Shaping an antibody against a ribbon-helix-helix antitoxin

The surface covered by this antibody Fv was a largely helical patch, with exposed hydrophobic side chains set among charged and polar ones. It belonged to a ribbon-helix-helix domain protein from Peptoniphilaceae, the antitoxin component of a toxin-antitoxin system. All structures and outcomes here are a structural model's predictions, plausible but untested by experiment.

Target sequence: MDKEKTIDIIAKDMSISKEDAQRMYENIGSFSDILKKAVVGYFNGERKNYSYKGVSIKDIMEKENASYLNAIFSMDLLMKNPEILQFYDKFTFKKDRVIGKND

Starting antibody: VH: EVQLVESGGGLVQPGGSLRLSCAASGFTLSDAFIHWVRQAPGKGLEWVASINSNFGVISYADSVKGRFTISADTSKNTAYLQMNSLRAEDTAVYYCARFSVERSSGGDPYILVGFDYWGQGTLVTVSS VL: DIQMTQSPSSLSASVGDRVTITCRASQSIYNFLAWYQQKPGKAPKLLIYSASTLQSGVPSRFSGSRSGTDFTLTISSLQPEDFATYYCQQLYQLPRTFGQGTKVEIK

Here is the predicted structure of the unmutated complex.
């Protein structure tokens, strides 16, 4: 599948501009090997439920109300920013207990 | 009130060791992602290491891997940076900082806030 | 690693001037960018996150914007307390990388 078709599919799936989809496409190269496999699998009709530190793609889909493809990108962000782990069920914190601007 | 206070800086010879401390108050350190960020005199900012004890997540900059070890003692609400095999280029003010993330309502994407709380810094000088 | 190219390295301005500082990321970081202010002998202070969201307590004369991988910090009317060094930082991944800084000096 060519680059332009892939970008169009990303834009449609996530309901985002073609510009934003292009940025997401460009970042696939930085994905872990598991997430690259997930992207290839997605375009081959697969929906394998990969996990990182107890958080699966399905967990992200449910928590964020996200498509499988969108959840792959969210998992990439999670793997790059482990701080996000604080928001999942087994690590859920109230917003005032997640480290930030709260007292 | 959230506060971070660094200590343990000083003068050390090349090849020597130092341990920096980052004492946290106003929050539980083990719930946080604590980072060390350094600044060489007259230079910019360089990220060094991060830790979260609850998730067992530790990361290092390539420039310090194998020489520095980040750790935490939850009973003292304190993070540490053990610096071994020190080099002249490690000379810097070392800050500890808290990296903060927020969640938007409605399951929206996460908000990466960044370093919203910093300590005052502690100076490390590596010189003969 | 994501390189953050910040410009200019320094600028001179007068109180009341409009000041613009730019920062370019070496790859897409979406809107995950912060701006910090640092005064001599002090720790950096967070001004802006998510490219354009003001941190609590930051005056409205500060603003941020994004165009692709290019990011801009603007001070609409420079005040005496704004003479400082400003850093951008990408928040997209580890290692956390900063721009080289922009020193804003009195003209």
């Amino acid at each position: 599948m060519d680059k332009e078709k892939t970008i169009d599919i990303i834009a449609k799936d996530m309901s985002i501009s073609k510009e934003d989809a292009q940025r997401m496409y460009e970042n696939i190269g930085s994905f872990s090997d598991i997430l690259k496999k997930a992207v290839v699998g997605y375009f081959n009709g697969e929906r394998k439920n990969y996990s990182y530190k107890g958080v699966s793609i399905k967990d992200i889909m449910e928590k964020e109300n996200a498509s499988y493809l969108n959840a792959i990108f969210s998992m990439d962000l999670l793997m790059k920013n482990p701080e996000i782990l604080q928001f999942y069920d087994k690590f859920t914190f109230k917003k005032d207990r997640v480290i930030g601007k709260n007292d | 009130e959230v506060q971070l206070v660094e200590s343990g800086g000083g003068l050390v010879q090349p090849g020597g060791s130092l341990r920096l401390s980052c004492a946290a108050s106003g929050f539980t350190l083990s719930d946080a992602f604590i980072h060390w960020v350094r600044q060489a005199p007259g230079k910019g900012l360089e990220w060094v290491a991060s830790i979260n004890s609850n998730f067992g997540v530790i990361s290092y900059a390539d420039s310090v891997k194998g020489r520095f070890t980040i750790s935490a003692d939850t009973s003292k609400n304190t993070a540490y940076l053990q610096m071994n095999s020190l080099r002249a280029e490690d000379t810097a003010v070392y800050y500890c900082a808290r990296f903060s993330v927020e969640r938007s309502s409605g399951g929206d994407p996460y908000i990466l806030v960044g370093f919203d709380y910093w300590g005052q810094g502690t100076l490390v000088t590596v010189s003969s | 690693d994501i390189q953050m190219t910040q410009s200019p390295s320094s600028l001179s301005a007068s109180v009341g001037d409009r000041v613009t500082i730019t920062c370019r990321a070496s790859q897409s970081i979406y809107n995950f960018l912060a701006w910090y202010q640092q005064k001599p002998g002090k720790a950096p202070k967070l001004l802006i996150y998510s490219a354009s969201t003001l941190q609590s307590g930051v005056p409205s004369r500060f603003s941020g914007s994004r165009s692709g991988t290019d990011f801009t910090l603007t001070i609409s009317s420079l005040q005496p307390e704004d003479f400082a060094t400003y850093y951008c930082q990408q928040l997209y991944q580890l290692p956390r990388t900063f721009g080289q800084g922009t020193k804003v000096e009195i003209k």

Antibody residues are marked HC (heavy chain) or LC (light chain) and numbered sequentially along each chain; unmarked residues belong to the target. At the start, HC F33, HC H35, HC F99 and LC R96 surrounded E83, while HC Y110 lay against E64, I84, F87 and Y88. Each round was built on the best design so far, called the current lead, and compared with it.

In round 1, HC F99G with HC Y110V gave a poorer predicted binder. Glycine only grazed E83, where the phenyl ring had rested. Valine still touched I84 and F87 but lost E64 and the hydrogen bond to Y88. Removing two rings probably left the interface underfilled.

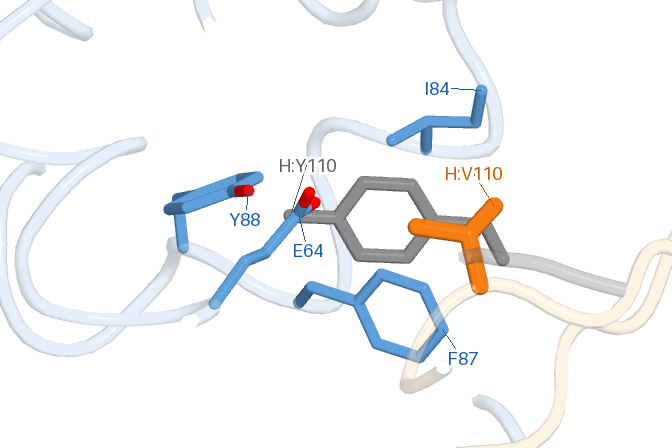
HC Y110V, with the old side chain in gray, the new in orange, and target E64, I84, F87 and Y88 in blue. Dashes in these pictures mark polar contacts in a single prediction; only those that persist from model to model count as bonds in the text.

Round 2 paired HC F55L with LC L94I and was computed to be about neutral. HC L55 kept L85 and F91 but lost Q86, while LC I94 gained contact with P82 and a backbone hydrogen bond to K80. Loss and gain may have cancelled, and neither change was kept.

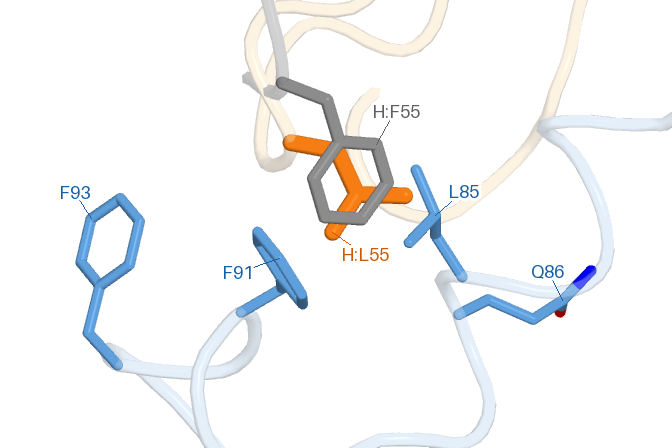
HC F55L beside target L85, Q86, F91 and F93.

Round 3 introduced HC R103K and LC R96Y, producing a far better predicted binder. HC R103 had touched F87 and hydrogen-bonded to the K63 backbone, whereas lysine merely brushed K94. LC Y96 preserved the hydrogen bond to N81 and replaced a salt bridge to E83 with packing against both residues. The antibody shifted, and the HC G56 backbone bonded to K53. Burying arginine costs considerable hydration energy, so tyrosine may have suited this site better, although the two changes could not be credited separately. This design became the current lead.

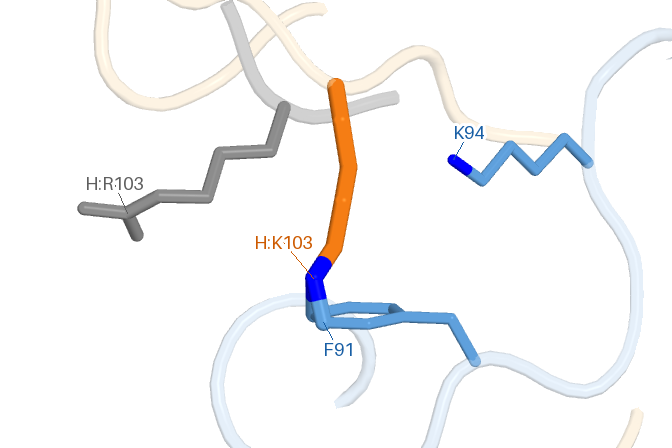
HC R103K near target F91 and K94, with the old binder overlaid on the new pose.

HC F55L and HC V113R, in round 4, were computed to be strongly unfavorable. The phenylalanine had spanned L85, Q86 and D89, but leucine reached only Q86. HC position 113 made no lasting target contact with either side chain, so any harm from arginine was presumably indirect.

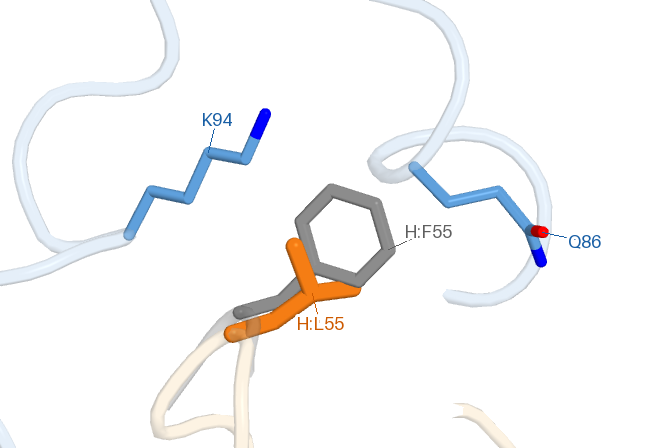
HC F55L near target Q86 and K94, with the old binder overlaid on the new pose.

Round 5 combined HC F99L and HC Y110F into a much poorer predicted binder. Leucine still met E83, and phenylalanine kept the tyrosine's packing partners. Without a hydroxyl, however, it could not hydrogen-bond to E64 and Y88, a plausible part of the loss.

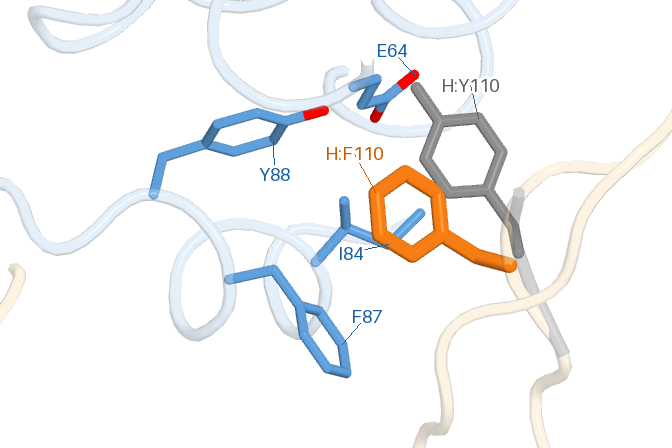
HC Y110F among target E64, I84, F87 and Y88, with the old binder overlaid on the new pose.

In round 6, HC Y117E with LC F32N was computed to be highly unfavorable. Neither aromatic residue had consistently touched the target in the current lead, yet the variant could not be placed reliably. The contacts did not explain this result.

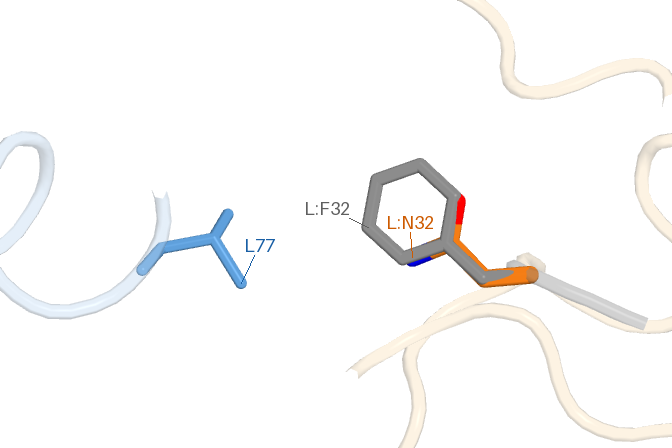
LC F32N near target L77, with the variant superimposed on the earlier pose.

Round 7, HC K103R with LC Y92F, yielded a far poorer predicted binder. Arginine recovered its contacts with K63 and F87 and added a salt bridge to E64. LC F92 retained the L77 contact and the backbone bond to N81. Elsewhere, HC L112 left F87 and LC L91 lost its backbone bond to N81, suggesting that local gains came at the expense of overall fit.

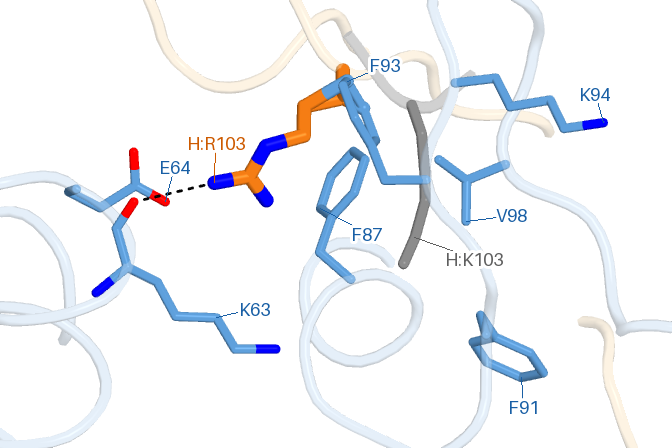
HC K103R with target K63, E64, F87, F91, F93, K94 and V98.

The round 8 changes, HC D116E and LC Y49T, were computed to be very unfavorable. Neither position engaged the target steadily before or after. The antibody moved, drawing HC F33 and HC V101 off Q86 and HC L112 off F87, which pointed to an indirect effect.

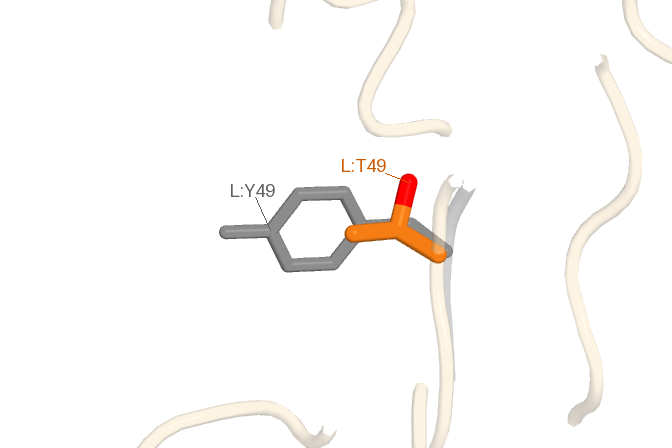
LC Y49T, with the old binder overlaid on the new pose and no target residue close enough to draw.

Round 9 brought HC F55Y and LC Y92H, and the result was a better predicted binder. HC Y55 kept the ring's contacts with L85, Q86 and D89 while adding a hydrogen bond to D89. LC H92 preserved the L77 contact and the backbone bond to N81, and HC K103 settled against F93. A hydroxyl suits a neighboring carboxylate and may explain the gain, though its effect was not isolated. Both changes joined the current lead.

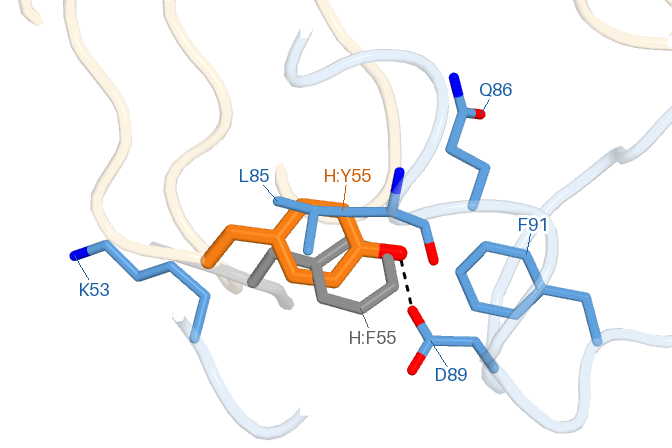
HC F55Y beside target K53, L85, Q86, D89 and F91.

In round 10, HC F33H and HC Y55V made a much poorer predicted binder. The original rings had covered P82, E83, L85, Q86 and D89 between them. No dependable pose emerged, perhaps because a more polar histidine and a short valine could not supply that coverage.

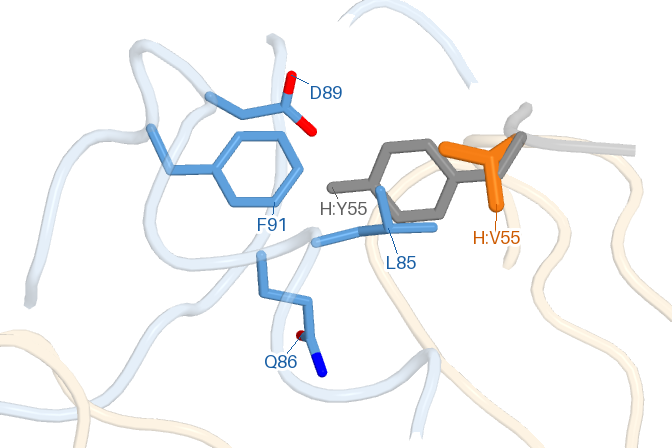
HC Y55V near target L85, Q86, D89 and F91, with the variant superimposed on the earlier pose.

Round 11 tested HC L112Y with LC Y96R, a pair computed to be strongly unfavorable. The bulkier HC Y112 lay against N81 and I84 instead of F87. LC R96 kept the hydrogen bond to N81 and regained the E83 salt bridge, but gave up the ring's packing on N81. Either rearrangement could have been costly.

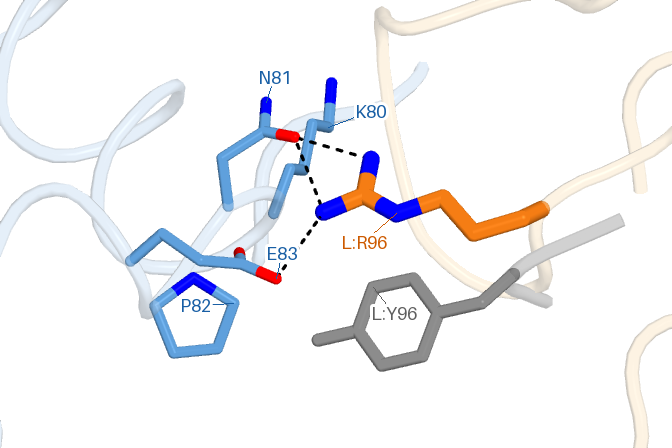
LC Y96R beside target K80, N81, P82 and E83.

With HC K103R and HC Y110F, round 12 produced a far poorer predicted binder. Arginine exchanged F93 for F87 and approached the similarly charged K63. Phenylalanine held only I84 and F87, losing the hydrogen bonds to E64 and Y88. As in round 5, the missing hydroxyl was a likely contributor.

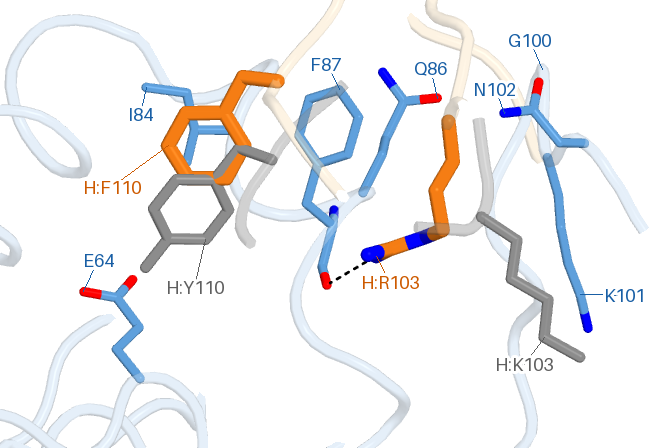
HC Y110F and HC K103R with target residues including E64, I84, Q86 and F87.

In round 13, HC D31P plus HC S100T was computed to be highly unfavorable. Proline gained contact with Q86, while threonine lost the serine's faint touch on R97. The HC G56 bond to K53 also disappeared. Both new residues restrict backbone shape and may have distorted their loops.

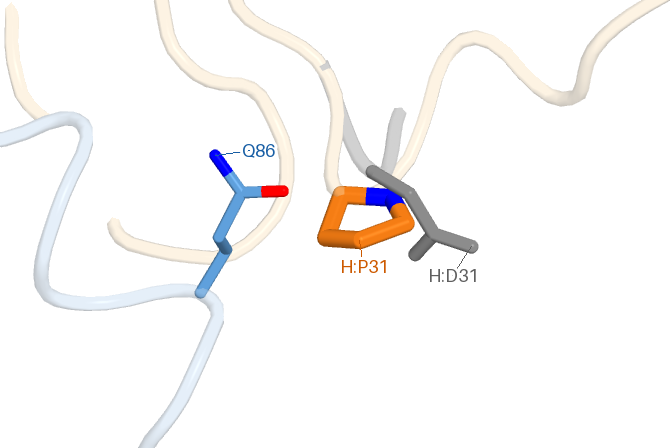
HC D31P near target Q86, with the old binder overlaid on the new pose.

Round 14 joined HC D31S to LC Y96R and gave a much poorer predicted binder. HC position 31 remained without a stable contact, while LC R96 again traded packing on N81 for the E83 salt bridge, and the antibody adopted a different pose. Together with rounds 3 and 11, this suggested that tyrosine fitted here better than arginine, despite the nearby negative charge.

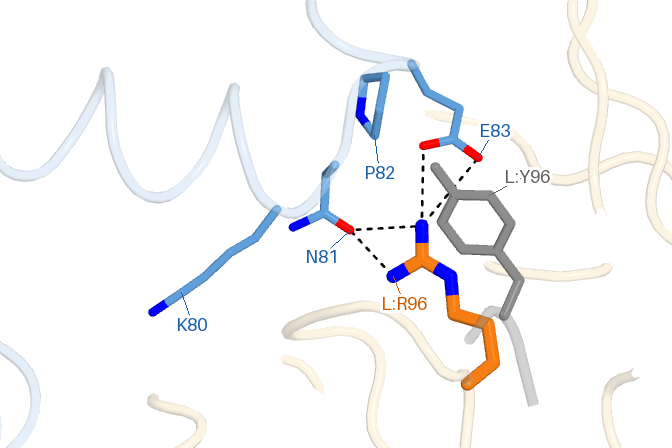
LC Y96R with target K80, N81, P82 and E83.

HC Y55Q and HC L112D, in round 15, were computed to be very unfavorable. The variant had no trustworthy pose. Glutamine removed the ring that had covered L85, Q86 and D89, and aspartate put a charge where leucine had met F87, so both probably sacrificed nonpolar packing.

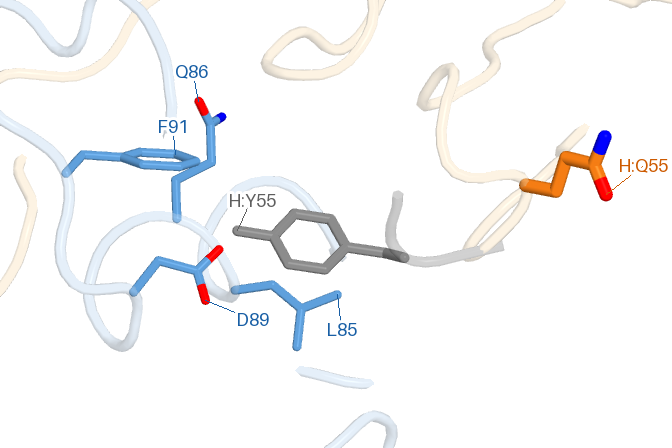
HC Y55Q near target L85, Q86, D89 and F91, with the variant superimposed on the earlier pose.

Round 16 used HC V101M and HC Y110H, giving a far poorer predicted binder. Valine had fitted against Q86 and F87, and tyrosine had bridged from K63 and E64 to I84, F87 and Y88. The new contacts were too uncertain to read, but methionine may have crowded its site while histidine fell short.

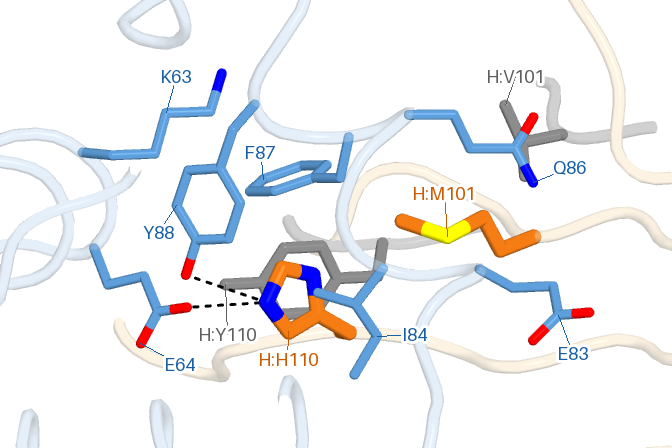
HC Y110H and HC V101M with target K63, E64, E83, I84, Q86, F87 and Y88.

In round 17, HC F99R with LC Q55R was computed to be strongly unfavorable. HC R99 still lay against E83, adding a salt bridge to it and a hydrogen bond to N81. LC R55 lost the glutamine's hydrogen bond to R97. Repulsion from R97, or the cost of burying a charge, may have outweighed the new bonds.

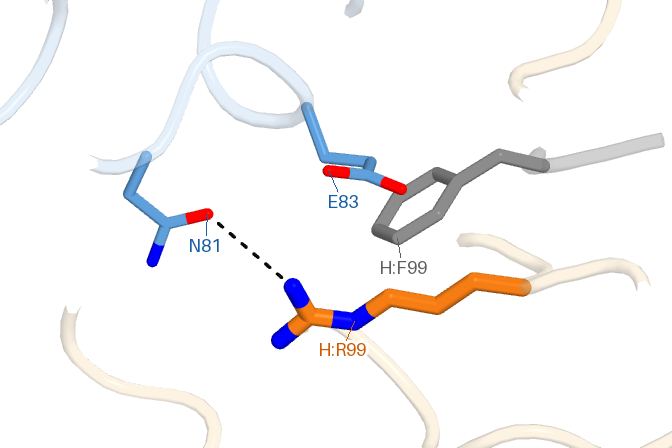
HC F99R beside target N81 and E83.

The best design overall came from round 9. It carried HC F55Y, HC R103K, LC Y92H and LC R96Y, and was a far better predicted binder than the start, with a confidently modelled interface.

Final antibody: VH: EVQLVESGGGLVQPGGSLRLSCAASGFTLSDAFIHWVRQAPGKGLEWVASINSNYGVISYADSVKGRFTISADTSKNTAYLQMNSLRAEDTAVYYCARFSVEKSSGGDPYILVGFDYWGQGTLVTVSS VL: DIQMTQSPSSLSASVGDRVTITCRASQSIYNFLAWYQQKPGKAPKLLIYSASTLQSGVPSRFSGSRSGTDFTLTISSLQPEDFATYYCQQLHQLPYTFGQGTKVEIK

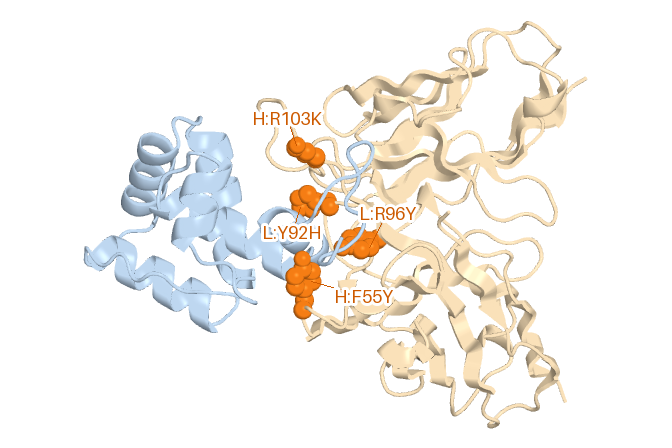
The final complex, with the target in pale blue, the antibody in pale orange, and side chains that differ from the start as orange spheres.

The predictions favored aromatic coverage of the target from N81 to D89, especially by tyrosines that both packed and hydrogen-bonded: HC Y55 at D89, HC Y110 at E64 and Y88, and LC Y96 at N81. HC F33 and HC F99 supplied rings around E83, with HC H35 as its polar partner, while the compact, nonpolar HC V101 and HC L112 covered F87. Lysine was preferred at HC position 103, and LC H92 sat in a loop whose backbone held K80 and N81. Because changes came in pairs, these individual preferences remained inferences. The predictions argued against shrinking the central rings, removing the HC Y110 hydroxyl, installing arginine merely for a salt bridge, or assuming that residues outside the interface were free to change.